# A nanobody against a Myxococcia 2Fe-2S protein

Let's begin with a methionine, a flexible, nonpolar side chain on a surface loop with acidic neighbors. It belongs to our target, a 2Fe-2S iron-sulfur cluster binding domain-containing protein from Myxococcia. Every structure and binding effect here is inferred by computation, not measured.

Our target: MATVRFLNTDDGEVEVEVPLGTSLLEAAQKAHAPEGSACGGVCACSTCHVHVKKGLNLLSEMEDEENDILDKAFDVEAVSRLGCQAKVEREGVLEVVITRESYETWYNEHPKERHARDERIKLTGSPRTRP

Our starting nanobody: QVQLQESGGGSVQAGGSLTLSCAASGYDDGIPYMGWFRQAPGKENEGVAAISPYSRRTTYADSVKGRFTISRDNAKDTVYLRMNSLKPEDTAIYYCASGRSLRYLTTNADYWGQGTQVTVSS

The two are predicted to dock like this:
């Protein structure tokens, strides 16, 4: 098992425990974190782009196809991965930041959730789903 | 802050050997993909060798295959380049580098060292 901690969800920091072999995209789905995936996780787009602030070496090696897509992404950093391609291979703690592009992509694909989020912000000043 | 510090450069006669070291600091979770580049006078920077975080894969430029060996010691956050059968054409400034993948380290790096001179005389 590994701990994946998403640092910047609408509810702040959220973590999940996942078995080895789990992708960071699958971990985000389990955590209900807004990591987009316009191509459905087939390494054809950069909308699952995350920054791995801690635990980058716990992940599978980056293949050439992932590298080439990342080279075209917004906000590429030394710690960038495509969440659909980055699989947890070692136990430990990962700290993951969802990129702005990935966050917006998720809400573009989930308009009901975007509306609900906008209403929470209007009513409470916060996107949080939990008190 | 990430810092890469090379050592082990110097002068050697053709056919000789040298081992370069690169000590890395600023990595909390261990050092990432590591590599060596070189730049000879009047030439472009070229990737020489690279190694994955747990030594599962290595790459080498064709010009150094069989003569150079990259290795790493993760306990010391250090990477090495053992250079055997040196030729005058190996004369260059050698740079330690770190990056996000082996593919990236063929032409680029996220962080660079200051460089160390290797001179091979005939």
């Amino acid at each position: 098992m590994a701990t994946v901690r998403f640092l910047n969800t609408d509810d702040g920091e959220v973590e999940v425990e996942v078995p080895l072999g789990t992708s960071l995209l699958e971990a985000a789905q389990k955590a209900h974190a807004p990591e987009g995936s316009a191509c459905g996780g087939v390494c054809a787009c950069s909308t699952c782009h995350v920054h791995v602030k801690k635990g980058l070496n716990l992940l599978s090696e980056m293949e050439d196809e992932e590298n080439d897509i990342l080279d075209k992404a917004f906000d590429v950093e030394a710690v960038s991965r495509l969440g659909c391609q980055a699989k947890v291979e070692r136990e430990g703690v990962l700290e993951v930041v969802i990129t702005r592009e990935s966050y917006e992509t998720w809400y573009n694909e989930h308009p009901k959730e975007r509306h609900a989020r906008d209403e929470r912000i209007k009513l409470t000043g916060s996107p949080r789903t939990r008190p | 802050q990430v810092q890469l510090q090379e050592s082990g450069g110097g002068s050697v006669q053709a056919g000789g050997s040298l081992t370069l070291s690169c000590a890395a600091s600023g990595y909390d979770d261990g050092i990432p993909y590591m590599g060596w580049f070189r730049q000879a006078p009047g030439k472009e920077n070229e990737g020489v060798a690279a190694i994955s975080p747990y030594s599962r894969r290595t790459t080498y430029a064709d010009s150094v295959k069989g003569r150079f060996t990259i290795s790493r010691d993760n306990a010391k956050d250090t990477v090495y380049l053992r250079m055997n059968s040196l030729k005058p054409e190996d004369t260059a400034i050698y740079y330690c580098a770190s990056g996000r993948s082996l593919r990236y380290l063929t032409t680029n790096a996220d962080y660079w060292g200051q460089g160390t001179q290797v001179t091979v005389s005939s």

Numbering is sequential along each chain, with no antibody scheme. The methionine is the target's M62, flanked by E61 and a helix carrying D64, N67, D68 and D71. The binder's CDR3 meets that helix, CDR2 reaches E61, and CDR1 lies along target residues K54 to N57. Substitutions are always in the binder, and each design is compared with the baseline, the best so far.

## The three loops and their polar partners

We start with I31Y/S101V/R103S, which is predicted to bind far more weakly. In the baseline, binder R103 forms salt bridges with target D64 and D68, while binder S101 rests against M62 and hydrogen-bonds to N67. Serine lacks arginine's charge and valine lacks serine's hydroxyl, which may loosen the hold on the helix. The variant cannot be placed reliably, so here, as in similar cases, we reason from the old contacts.

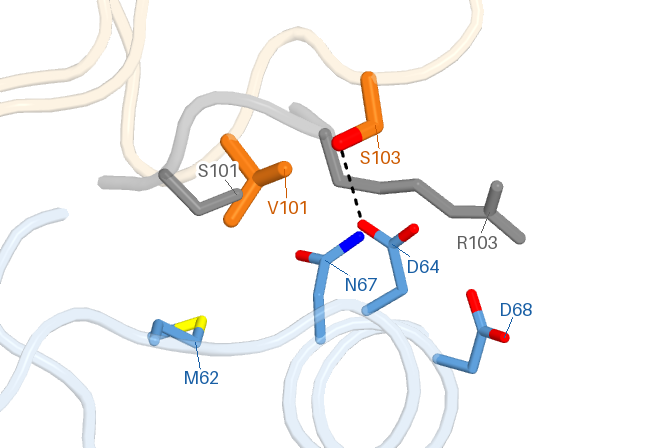
R103S and S101V beside target M62, D64, N67 and D68, with old side chains gray, new ones orange and target residues blue. Dashes in these pictures mark polar contacts in a single prediction; the discussion ignores those that don't recur across predictions.

D29W/G30V/Y104F is computed to be strongly unfavorable, and its placement is uncertain. The binder's D29 and G30 normally hydrogen-bond to the target's G55 backbone and N57, whereas its Y104 only grazes the helix. Bulkier residues may distort this turn of CDR1.

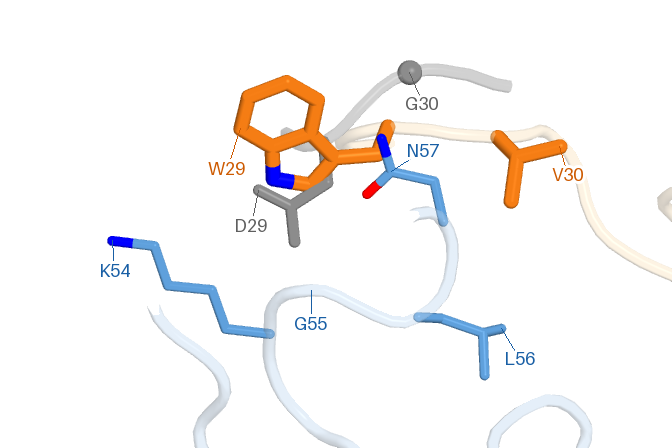
D29W and G30V beside target K54 through N57.

For D29Y/S52P/Y54P, the prediction is much weaker binding, with no dependable geometry. Binder S52 ordinarily hydrogen-bonds to target E61, and binder Y54 lies against N57 and R90. Prolines remove both hydroxyls and constrain the backbone, possibly reshaping CDR2.

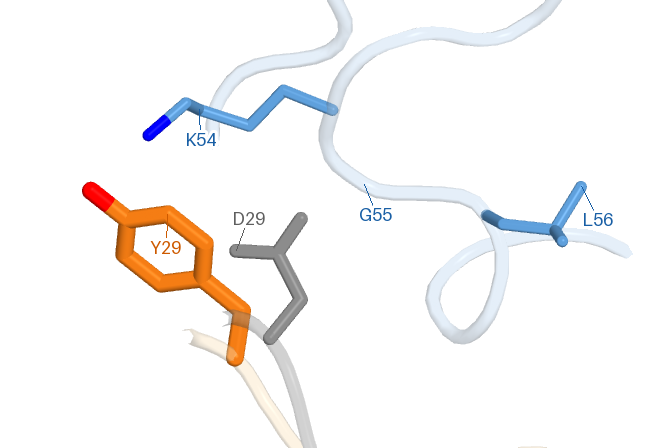
D29Y, overlaid on the baseline pose, near target K54, G55 and L56.

G30R/I31F/R57I is computed to be highly unfavorable. No clear binding mode emerges, but isoleucine cannot keep the salt bridge from binder R57 to target E61. The other substitutions alter residues whose backbones bond to target N57.

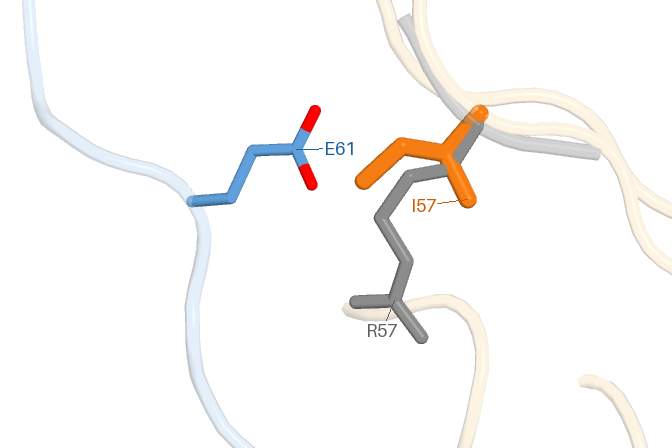
R57I, overlaid on the baseline pose, near target E61.

With Y54L/Y104I/Y111K, the nanobody is predicted to bind far more weakly. Of these binder tyrosines, only Y54 is well packed against the target; the others just brush it. Without a trustworthy new structure, the contacts don't explain so large a loss.

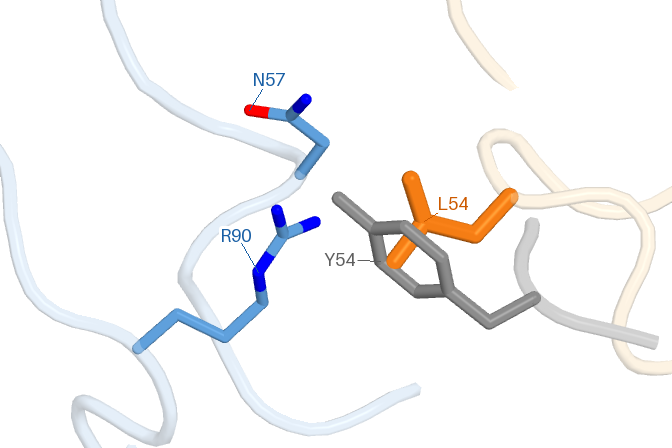
Y54L beside target N57 and R90.

Y33R/D110N is computed to be very unfavorable, leaving the pose unresolved. Binder Y33 leans on target E61 and hydrogen-bonds to the M62 backbone, while binder D110 touches A78. Arginine would complement the glutamate's charge, but may fit poorly where the ring sits.

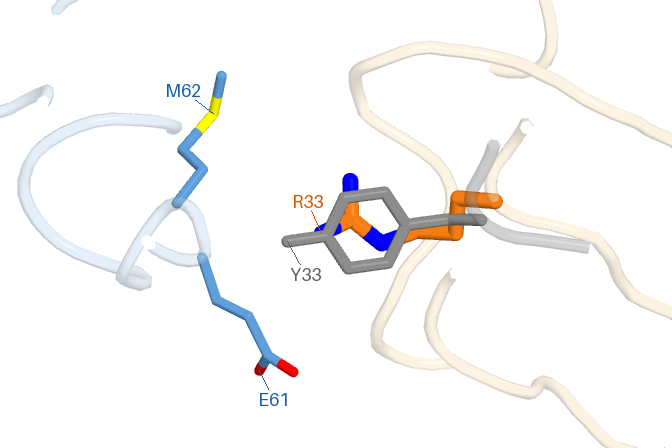
Y33R, overlaid on the baseline pose, near target E61 and M62.

Now take D29R/R100K/R103H, predicted to bind much more weakly and in no settled orientation. Histidine is shorter than arginine and mostly neutral, so it probably gives up the salt bridges to target D64 and D68. Lysine keeps the charge of binder R100 but lacks its flat tip, and may sit differently against M62.

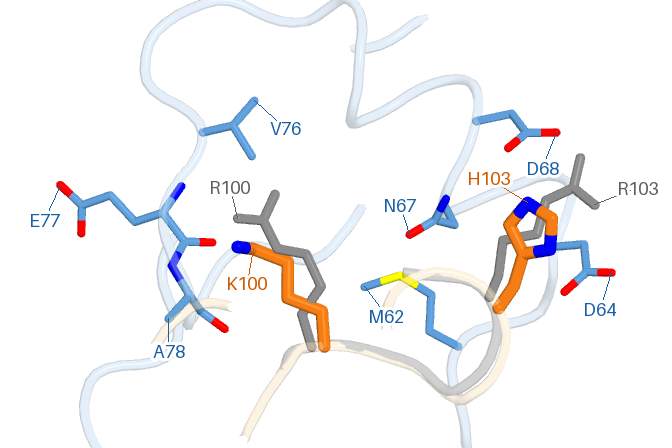
R103H and R100K, overlaid on the baseline pose, near target M62, D64, D68 and A78.

## CDR1 and the target's K54 to N57 segment

D29W/Y33M is computed to be strongly unfavorable. Binder W29 nestles against target L56 and V79 and makes backbone hydrogen bonds with G55 and L56, and binder Y111 gains contact with A78. However, the binder's G30 loses its bond to N57, and its M33, though still against E61, drops the bond to the M62 backbone. The added packing apparently fails to compensate.

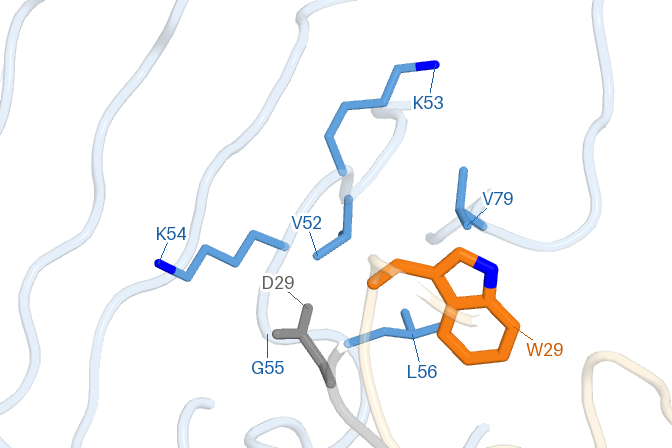
D29W near target V52 through L56 and V79, with the old binder overlaid on the new pose.

Over in CDR3, R103K/Y104T/Y111T is predicted to bind far more weakly, with no reliable placement. Lysine may not span target D64 and D68 as arginine does, and the lost tyrosines could support the loop's own shape.

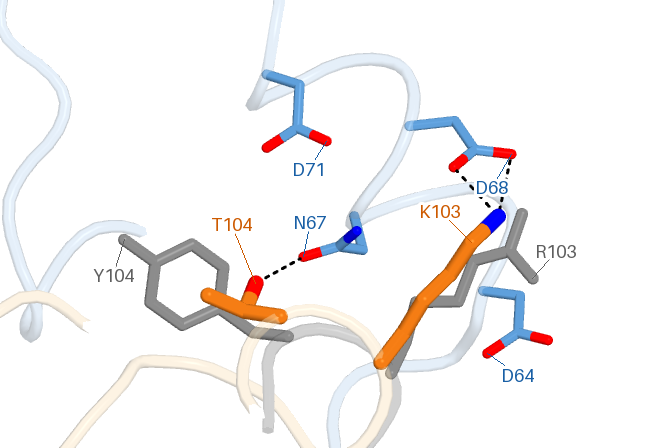
R103K and Y104T beside target D64, N67, D68 and D71.

Y33N/Y54F/R100Y is computed to be highly unfavorable. Its geometry is doubtful, but asparagine is probably too short to reach the target's M62 backbone, and replacing binder R100 removes a positive charge facing an acidic surface.

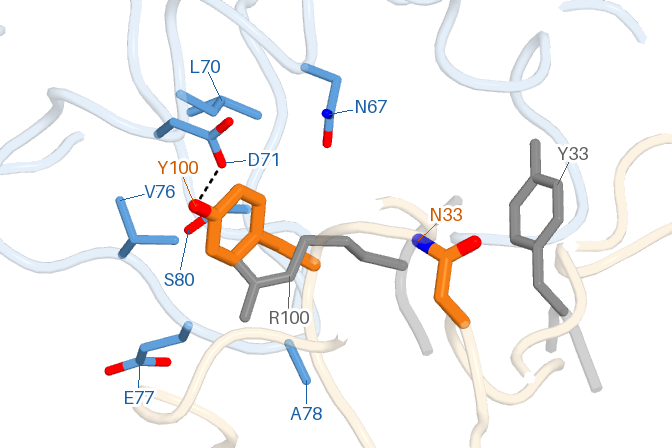
R100Y and Y33N with target N67, L70, D71, V76 and A78.

For D29A/P32Y/Y54L, predicted binding is much weaker and the complex is poorly defined. Alanine cannot make aspartate's hydrogen bond to target G55. Binder P32 only skims target N57, so any cost of replacing it may come from loop shape or added bulk.

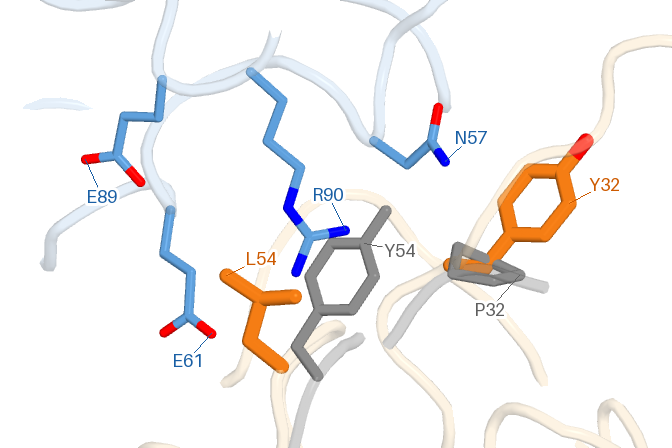
Y54L and P32Y with target N57, E61, E89 and R90.

## Around the target's E61 and M62

Y33F/S52R/R57T is predicted to bind far more weakly. All three original side chains contact target E61, through packing, a hydrogen bond and a salt bridge respectively. We have no credible new pose, but disturbing them together plausibly leaves that glutamate poorly partnered.

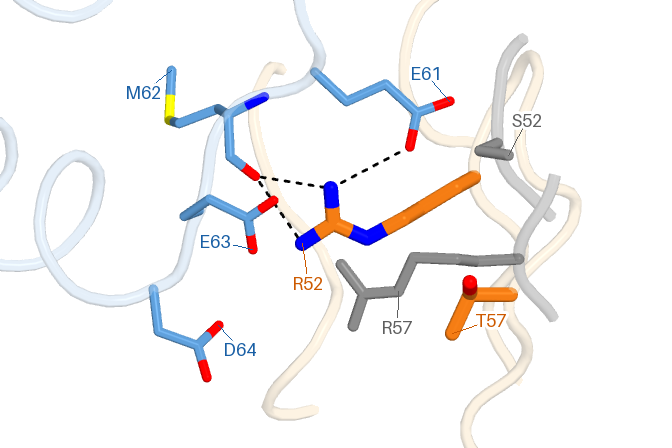
S52R and R57T beside target E61 through D64.

D29S/P32G/Y54K is computed to be unfavorable. The new serine hydrogen-bonds to the backbone of target V52 and L56, and the new lysine pairs with target E89 while its backbone bonds to E61. Meanwhile, binder G30 and I31 lose their bonds to N57, and Y33 no longer rests on E61. Trading proline for glycine may leave CDR1 too flexible.

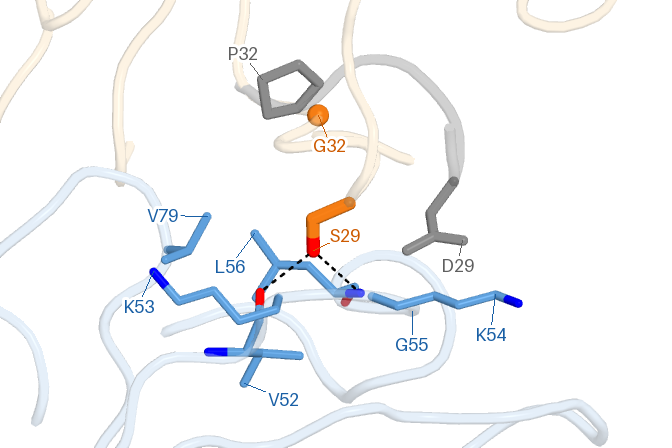
D29S and P32G near target V52 through L56 and V79, with the old binder overlaid on the new pose.

With D29S/Y33F/S101W, we expect much weaker binding, and the orientation is unclear. The hydroxyls that bond to the target's M62 backbone and N67 both disappear, and tryptophan may crowd the methionine.

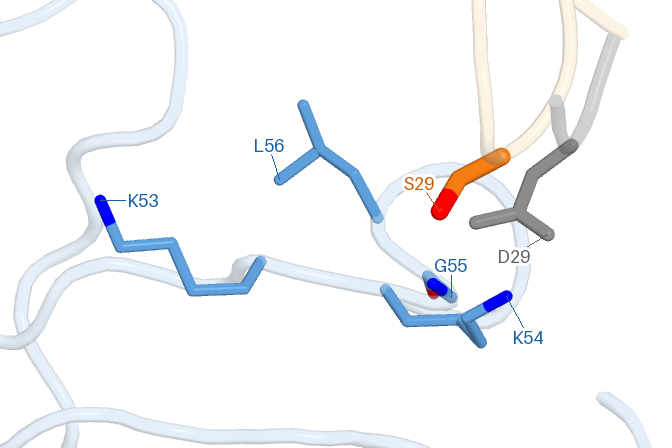
D29S, overlaid on the baseline pose, near target K53 through L56.

G30R/I31R/R103K is predicted to bind more weakly than the baseline, which is still our starting nanobody. Binder R30 settles against target L56 and V79, but positions 30 and 31 lose their backbone bonds to N57. Binder K103 keeps the salt bridge to D68 and loses the one to D64, suggesting that arginine's broader charged group suits this pair of acids.

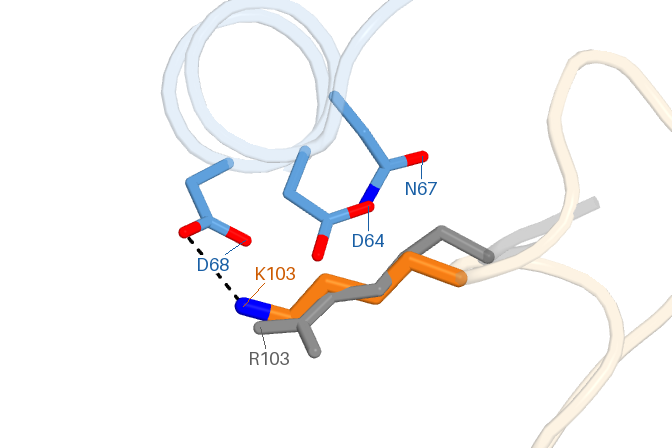
R103K beside target D64, N67 and D68.

## The surface around target L56, N57 and A78

P53V/Y54L/R56S is computed to be favorable and becomes the baseline. Binder L54 lies against target N57 and E61, where tyrosine contacted N57 and R90. Binder V53 and S56 make no stable contact, so the salt bridge to E89 goes, as do the contacts of binder D29 with K54 and I31 with N57. In exchange, the binder's S55 hydrogen-bonds to E61, its P32 meets L56 and its R100 reaches V76. Notice that Y54L also appears in two losing designs, so the gain may reflect the loops resettling together.

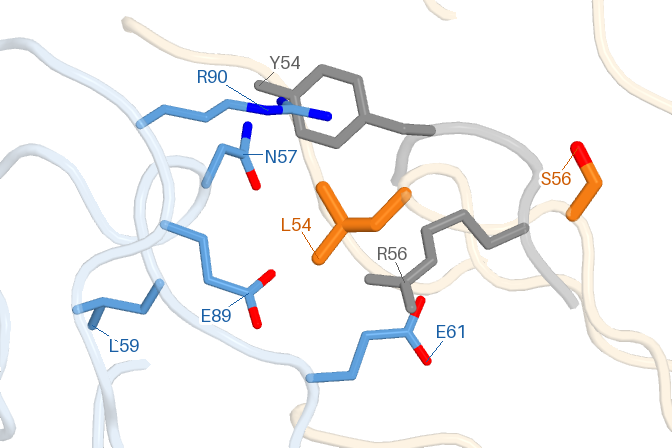
Y54L and R56S with target N57, L59, E61, E89 and R90.

Add D29G/D110N/Y111F, and the nanobody is predicted to bind more tightly; these substitutions carry forward too. Glycine gives up the bond to target G55, while binder N110 and F111 stay against A78. The new hydrogen bonds arise elsewhere, from binder Y33 to E61 and from binder R100 to the side chain and backbone of N67. Removing two aspartates may also ease repulsion from this acidic site.

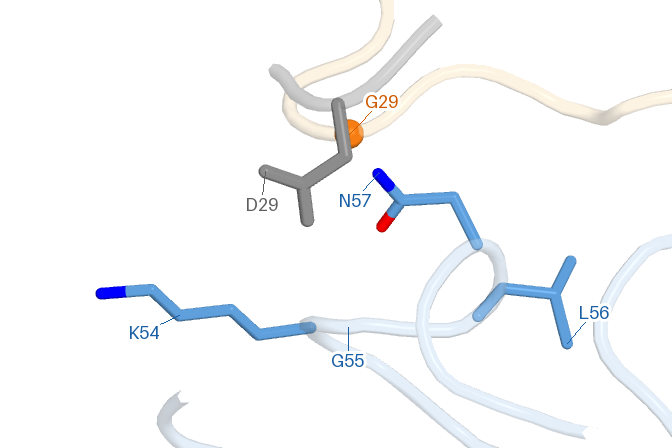
D29G beside target K54 through N57.

On that baseline, Y33H/L54I is computed to be favorable, and both substitutions stay. Histidine only grazes target E61, giving up tyrosine's bonds to E61 and M62, while isoleucine rests on E61 where leucine now rests on N57. Binder S52 loses its bond to E61, and binder R57 a salt bridge it has by now formed with E63. In return, the binder's G29 pairs backbone to backbone with target K53, its P32 shifts from L56 to A78, and its V53 covers L56. A better overall fit may outweigh the lost polar contacts, though neither substitution can take the credit alone.

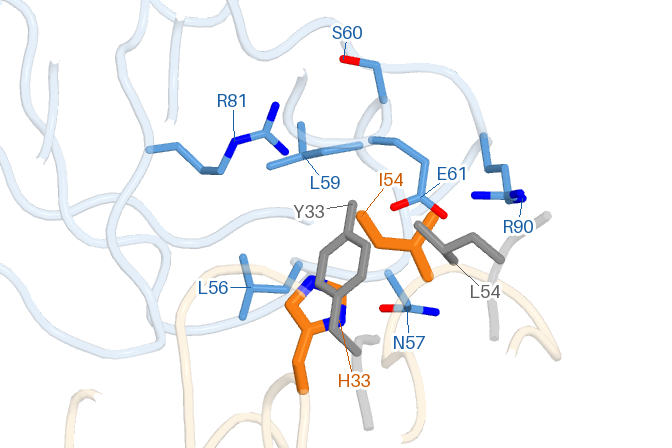
L54I and Y33H with target L56, N57, L59, S60 and E61.

## What this target wants

The best design combines P53V/Y54L/R56S, D29G/D110N/Y111F and Y33H/L54I. It has a confidently modelled interface and is predicted to bind far more tightly than the start.

Its sequence: QVQLQESGGGSVQAGGSLTLSCAASGYDGGIPHMGWFRQAPGKENEGVAAISVISSRTTYADSVKGRFTISRDNAKDTVYLRMNSLKPEDTAIYYCASGRSLRYLTTNANFWGQGTQVTVSS

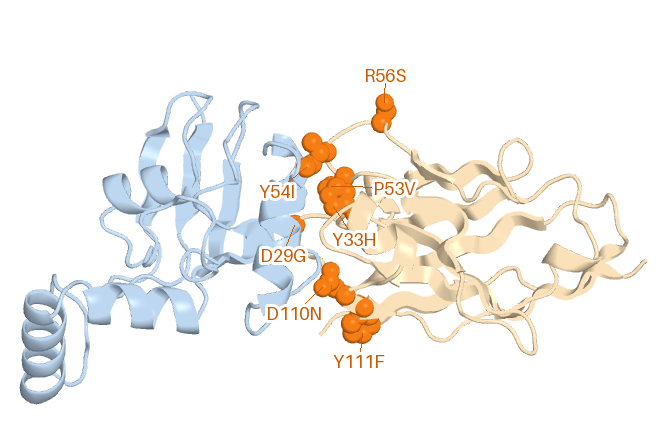
The whole final complex, target pale blue and binder pale orange, with side chains that differ from the start as orange spheres.

The predictions favor a CDR3 with two arginines and a small polar residue. Binder R100 lies against target M62, L70, V76 and A78, hydrogen-bonds to N67 and forms a salt bridge with D71. Binder S101 fits against M62 and bonds to N67, and R103 spans D64 and D68. Every design that replaces one of these fares worse, though always alongside other substitutions. Nearby, the binder's neutral N110 meets E77 and A78.

In CDR2, they favor branched nonpolar side chains, V53 against target L56 and N57 and I54 against E61, with S55 supplying that glutamate a hydrogen bond. In CDR1, they favor Y27 against target V79, glycine at 29 beside the K53 backbone, and P32 against A78.

They argue against bulky residues at binder positions 29, 30 and 101, new prolines in CDR2, and giving up either arginine at 100 or 103. Since no substitution is tested alone, treat these as preferences for combinations: preserve the CDR3 residues facing the acidic helix, shed nearby negative charge, and adjust the shape of the other loops around them.